Researcher: The target is a DUF3859 domain-containing protein from Spirosoma, possibly just one domain of it: MGSNARLINYGVCRPTMESVSSAPLSPTGYHFGAEDLIFMEKVDRVKLKRGLVFGISYQVEGPQNAFLCRILHPILINPTTGKAYKETIEEKYSSADGGNFDYYRIEHAWEMISGKWIFQIEQFGRILLEKSFELYD

The starting design is a 63-residue minibinder: MKNPWEGYESEEDYIKQEIKDEIIREFAQELKEFLDEQKLSDKEKKKIFDKLQKKLKELLAKI

Where do they meet?

Modeller: Mostly along target residues R14 to S22, plus Y30, F32 and R105. The binder's opening loop lies by target R14, its first helix runs past target M17, E18 and Y30, and its second covers target S19 to S22. All structures and outcomes here are computed predictions, not laboratory measurements.

Researcher: What does K57R do in the binder's second helix?

Modeller: Its predicted effect is negative. The lysine hydrogen-bonds to the backbone of target M17 and E18 and rests against S19. Arginine keeps the charge but yields no reliable placement, perhaps because its broader tip fits poorly.

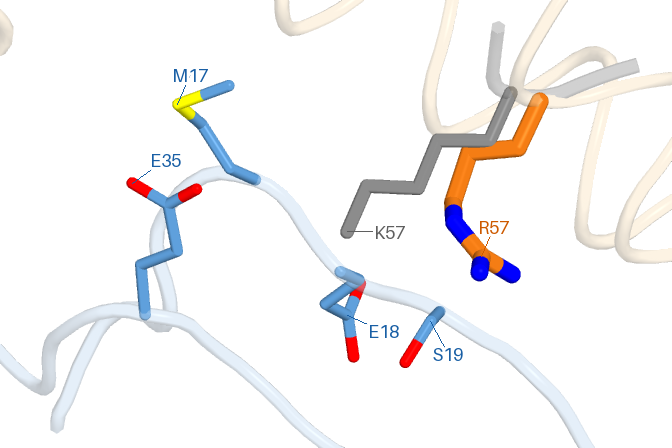
K57R, with the old side chain gray, the new one orange, and target M17, E18, S19 and E35 blue. The close-ups each come from a single predicted structure, whose polar contacts are dashed; some don't hold up in repeat predictions, and the text doesn't count them.

Researcher: And D21L, in the first helix?

Modeller: The prediction is strongly negative. Aspartate hydrogen-bonds to the backbone of target M17 and E18, despite E18's like charge. With leucine, the binder's position becomes uncertain. A larger, greasy side chain may crowd that polar backbone.

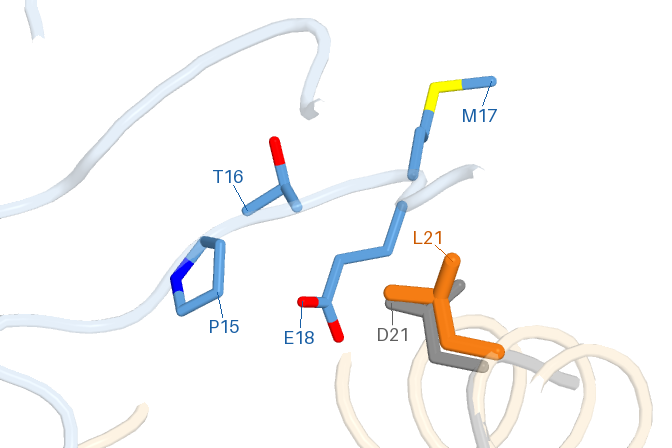
D21L overlaid on the earlier pose, beside target P15 to E18.

Researcher: What about F49V, in the second helix?

Modeller: It has a large negative predicted effect. The phenylalanine ring lies across target V20, S21, S22 and Y30. Valine is probably too short to cover that patch, and no dependable complex emerges.

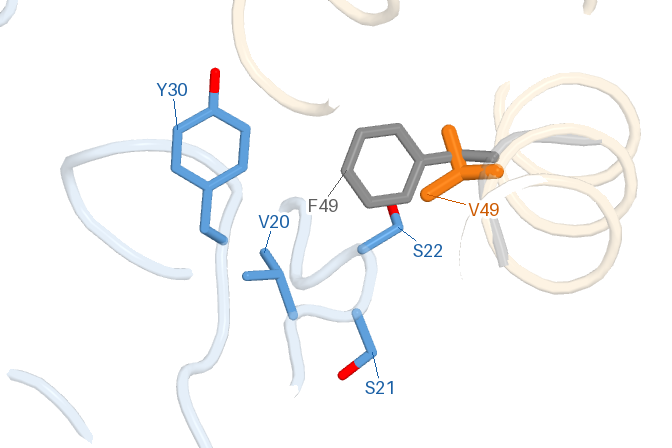
F49V on the earlier pose, with target V20, S21, S22 and Y30.

Researcher: How does K32M fare in the first helix?

Modeller: The predicted effect is positive, making this the running best. Lysine leans on target Y30, while methionine also reaches G29, suggesting that a flexible, nonpolar chain suits the spot. Binder Q29 trades its hydrogen bond with target Y30 for one with E107, and binder D36 meets target T81, although binder E6 and K46 lose hydrogen bonds.

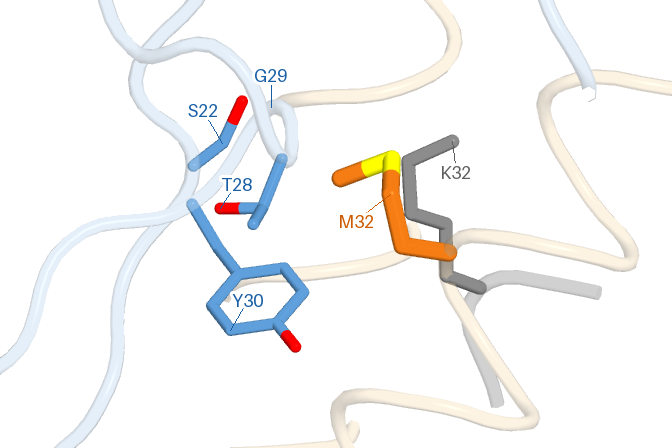
K32M beside target S22, T28, G29 and Y30.

Researcher: Suppose that helix takes Q17Y, Q29W and M32Y together.

Modeller: The modelled effect is strongly negative. The replaced residues touch target M17, E107 and the G29–Y30 patch, respectively. With the aromatics, the binder cannot be placed reliably. Crowding is plausible, but no single substitution can be blamed.

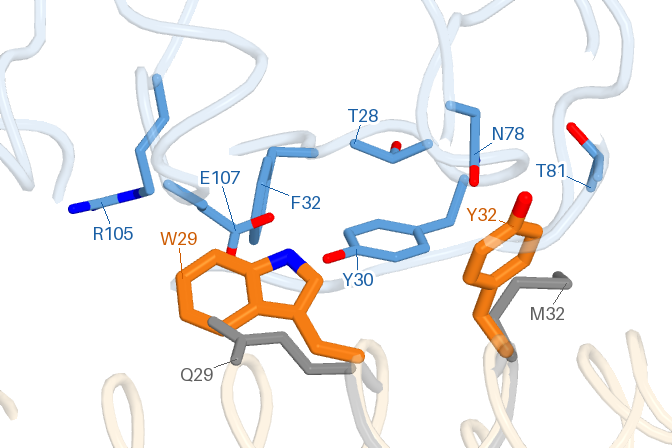
M32Y and Q29W on the earlier pose, near target Y30, F32, T81 and E107.

Researcher: And K2R in the opening loop, with Q17V and R25A in the first helix?

Modeller: Also strongly negative in the prediction. Binder K2 only grazes target I38 to M40, and binder Q17 rests on target M17. Binder R25 forms a salt bridge with target E18 and lies against F32 and R105. Losing that arginine could explain why no clear arrangement emerges, though this design doesn't isolate it.

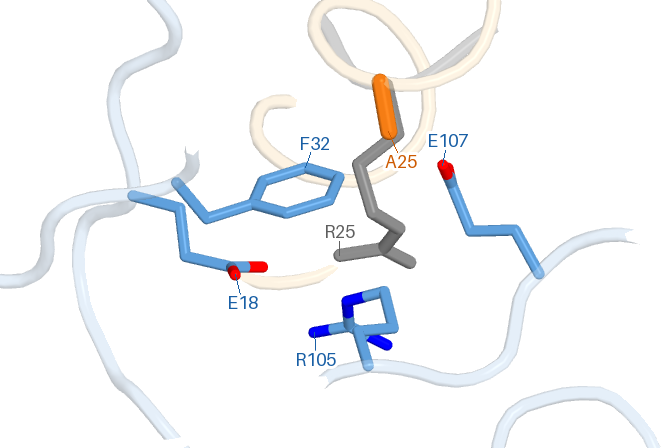
R25A on the earlier pose, facing target E18, F32, R105 and E107.

Researcher: What does K57Q do?

Modeller: The predicted effect is neutral, so lysine stays. Glutamine keeps contact with target S19 but drops the backbone hydrogen bonds to M17 and E18. Those bonds and the charge seem dispensable, which points to shape as arginine's problem here.

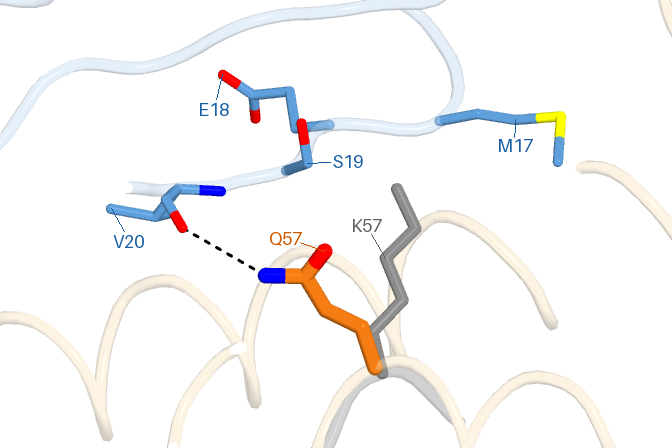
K57Q alongside target M17 to V20.

Researcher: And D21A?

Modeller: This has a positive predicted effect and is carried forward. Alanine gives up the backbone hydrogen bonds and makes no lasting contact, but removes a negative charge beside target E18. It may relieve repulsion without leucine's bulk. Binder E6 also gains contact with target R14 and I38, while binder K57 leaves target S19.

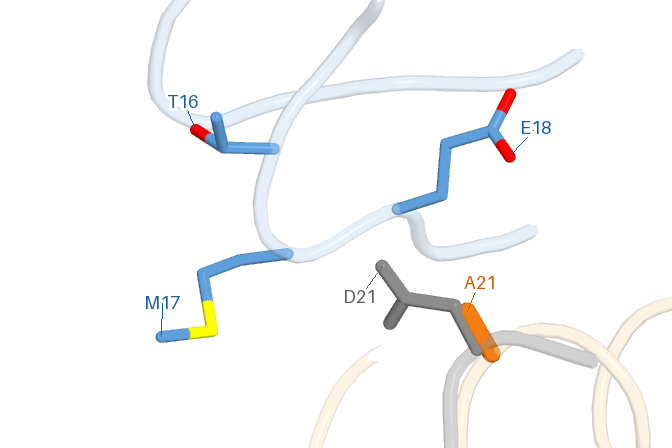
D21A next to target T16, M17 and E18.

Researcher: What about E18Q, in the binder's own first helix?

Modeller: The computed effect is large and negative. The glutamate only brushes target P15, and glutamine holds no stable contact, so local contacts don't explain it. Elsewhere, binder E6, Y8 and Q17 lose their packing against target I38, T16 and M17, which may reflect a wider shift.

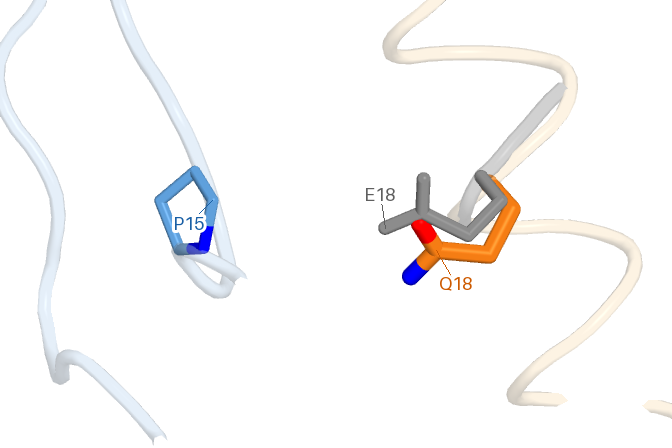
Binder substitution E18Q near target P15.

Researcher: How about Q17I and R25P, with D42E in the second helix?

Modeller: Together, their predicted effect is strongly negative. Beforehand, binder Q17 touches target M17, binder R25 pairs with target E18, and binder D42 meets target P24. Afterwards, the placement is unreliable. Proline cannot form the salt bridge and tends to break helices, making it a likely but unproven cause.

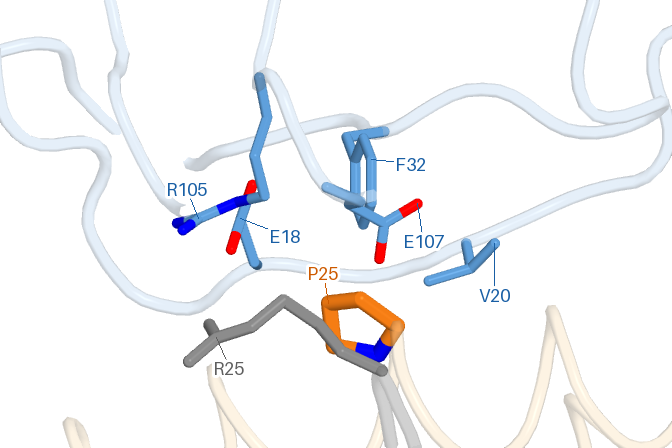
R25P on the earlier pose, near target E18, V20, F32 and R105.

Researcher: And I24A, in the first helix?

Modeller: Essentially no change is predicted, and the running best stands. Isoleucine sits against target V20, which alanine hardly reaches, while binder D50 gains a hydrogen bond to target S22. Bulk here appears optional.

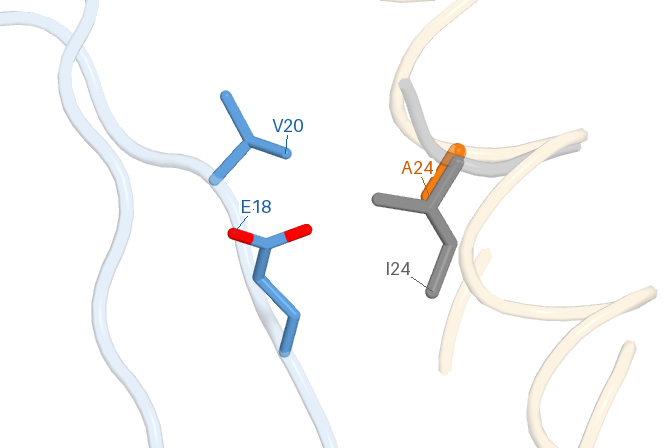
I24A beside target E18 and V20.

Researcher: What happens with M32F?

Modeller: A strongly negative effect is predicted. Methionine fits against target G29 and Y30, whereas phenylalanine leaves the complex ill-defined. A rigid ring may not settle where a flexible chain can, consistent with the earlier design containing M32Y.

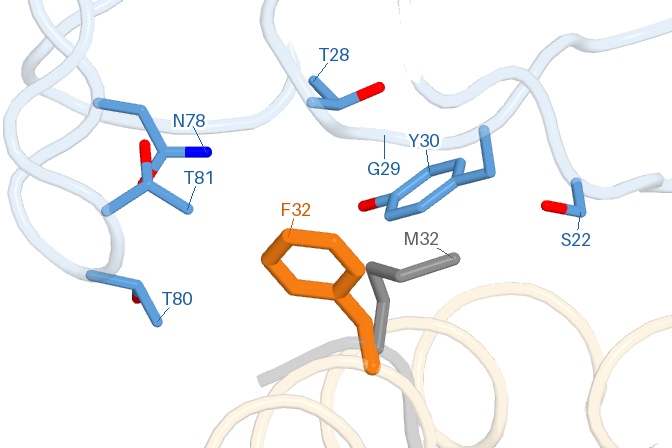
M32F on the earlier pose, near target T28, G29, Y30 and N78.

Researcher: And Q29S?

Modeller: The modelled effect is positive, and serine joins the running best. Glutamine hydrogen-bonds to target E107 and touches H108, while serine hydrogen-bonds to H108 instead. A shorter polar side chain may fit more comfortably against this target loop.

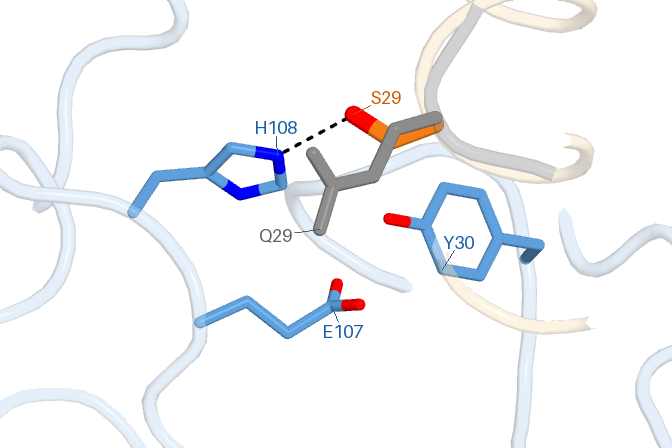
Q29S with target Y30, E107 and H108.

Researcher: What does Q53F do in the second helix?

Modeller: Its predicted effect is negative. Glutamine by now only skims target V20, and phenylalanine packs against it. That added contact doesn't explain the outcome.

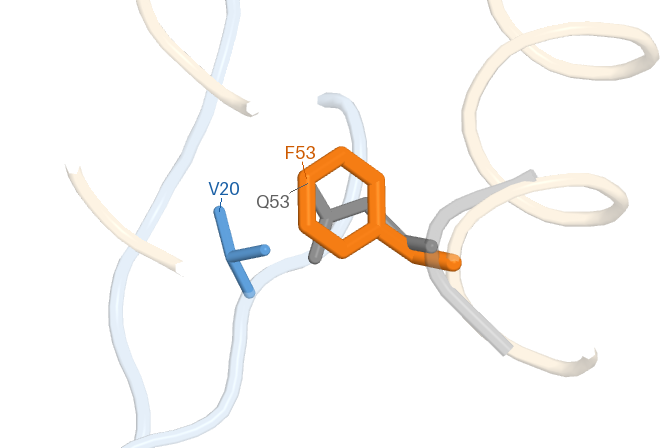
Q53F beside target V20.

Researcher: And D36Q, in the first helix?

Modeller: The prediction is about level, so the running best is unchanged. Glutamine keeps aspartate's contact with target T81 and adds hydrogen bonds to N78 and the T28 backbone. Such bonds may merely replace ones made with water.

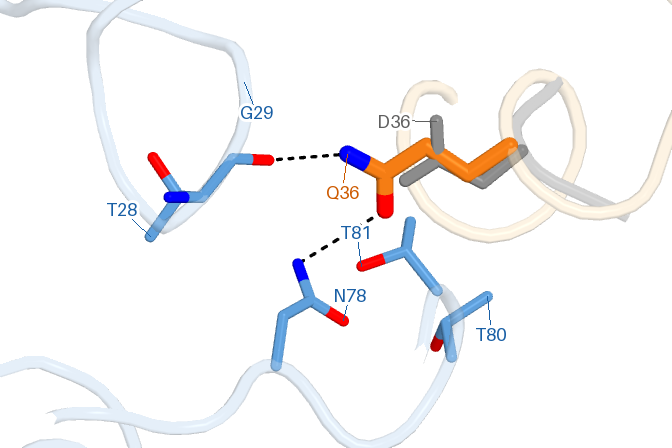
D36Q among target T28, N78, T80 and T81.

Researcher: What if I24Q, D36Q and K46A come together?

Modeller: Their predicted effect is positive, and all three are kept. Binder Q36 again bonds to target T28 and N78, and touches T80 as well as T81. Binder position 24 eases off target V20, and position 46, in the second helix, eases off target S22, which gains a hydrogen bond from binder D50. That bond also appears with the neutral I24A, and D36Q alone is neutral, so the credit stays with the combination.

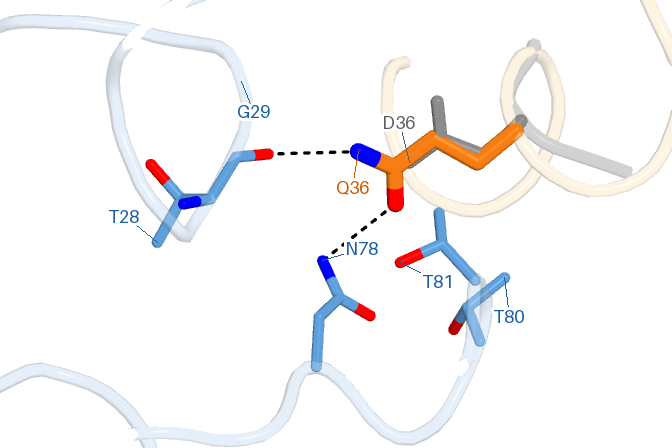
D36Q in the combined design, with target T28, N78, T80 and T81.

Researcher: How does E33M fare in the first helix?

Modeller: It is neutral in the prediction and isn't kept. Methionine rests on target T80, which glutamate scarcely reaches, but that contact seems to add little.

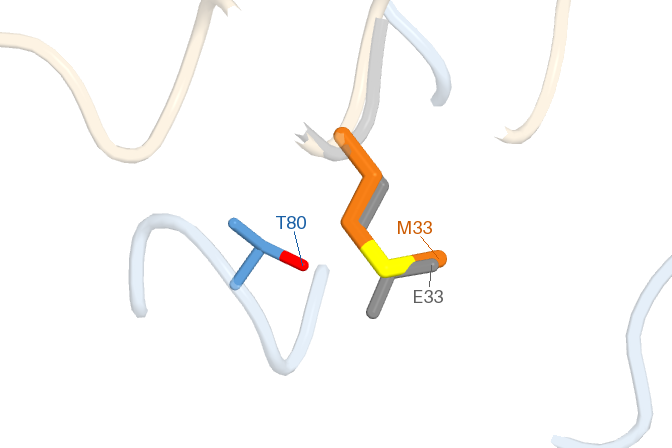
E33M next to target T80.

Researcher: And R25W?

Modeller: The predicted effect is strongly negative. Tryptophan still lies against target F32 but loses the salt bridge to E18 and the contact with R105. This suggests that aromatic packing cannot replace arginine's charge and reach.

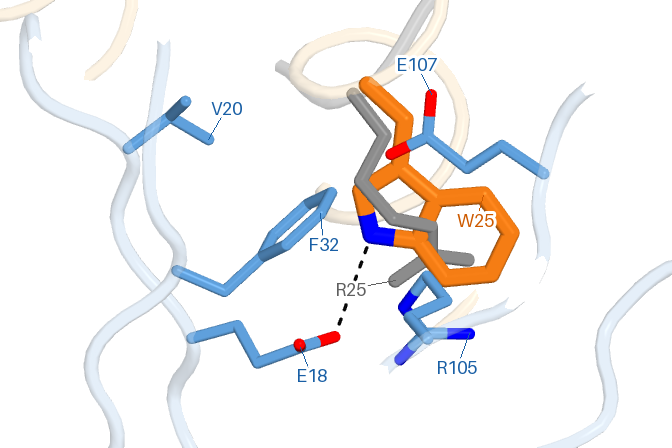
R25W facing target E18, F32 and R105.

Researcher: Which design is best overall?

Modeller: The one carrying D21A, I24Q, Q29S, K32M, D36Q and K46A, predicted to be far better than the start: MKNPWEGYESEEDYIKQEIKAEIQREFASELMEFLQEQKLSDKEKAKIFDKLQKKLKELLAKI

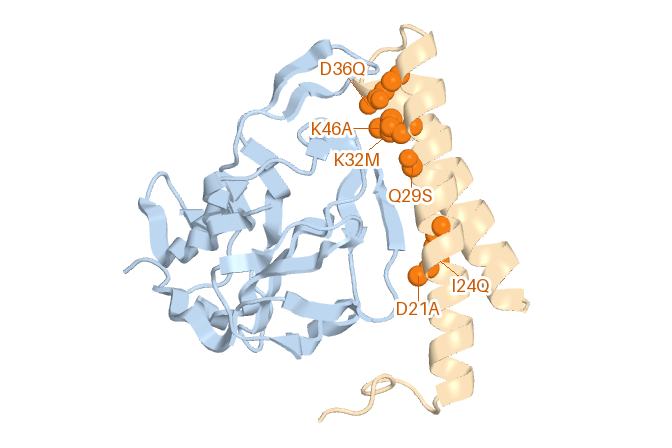
The final complex, with the target pale blue, the binder pale orange, and side chains that differ from the start as orange spheres.

Researcher: So what does this target want from a binder?

Modeller: The predictions favor arginine at binder position 25, pairing with target E18; phenylalanine at 49, covering target V20 to S22 and Y30; and flexible methionine at 32, against target G29 and Y30. They prefer small, uncharged alanine at binder position 21 and short, polar serine at 29, facing target H108. Glutamine at binder position 36 is favored when accompanied by I24Q and K46A, and the binder's own E18 is worth keeping despite its minimal contact.

On the binder, they disfavor leucine at 21, valine at 49, arginine at 57, and the aromatic rings tried at 25, 32 and 53. Extra contacts alone do not reliably improve predicted binding; matching each side chain's size and charge to its surroundings appears to matter more.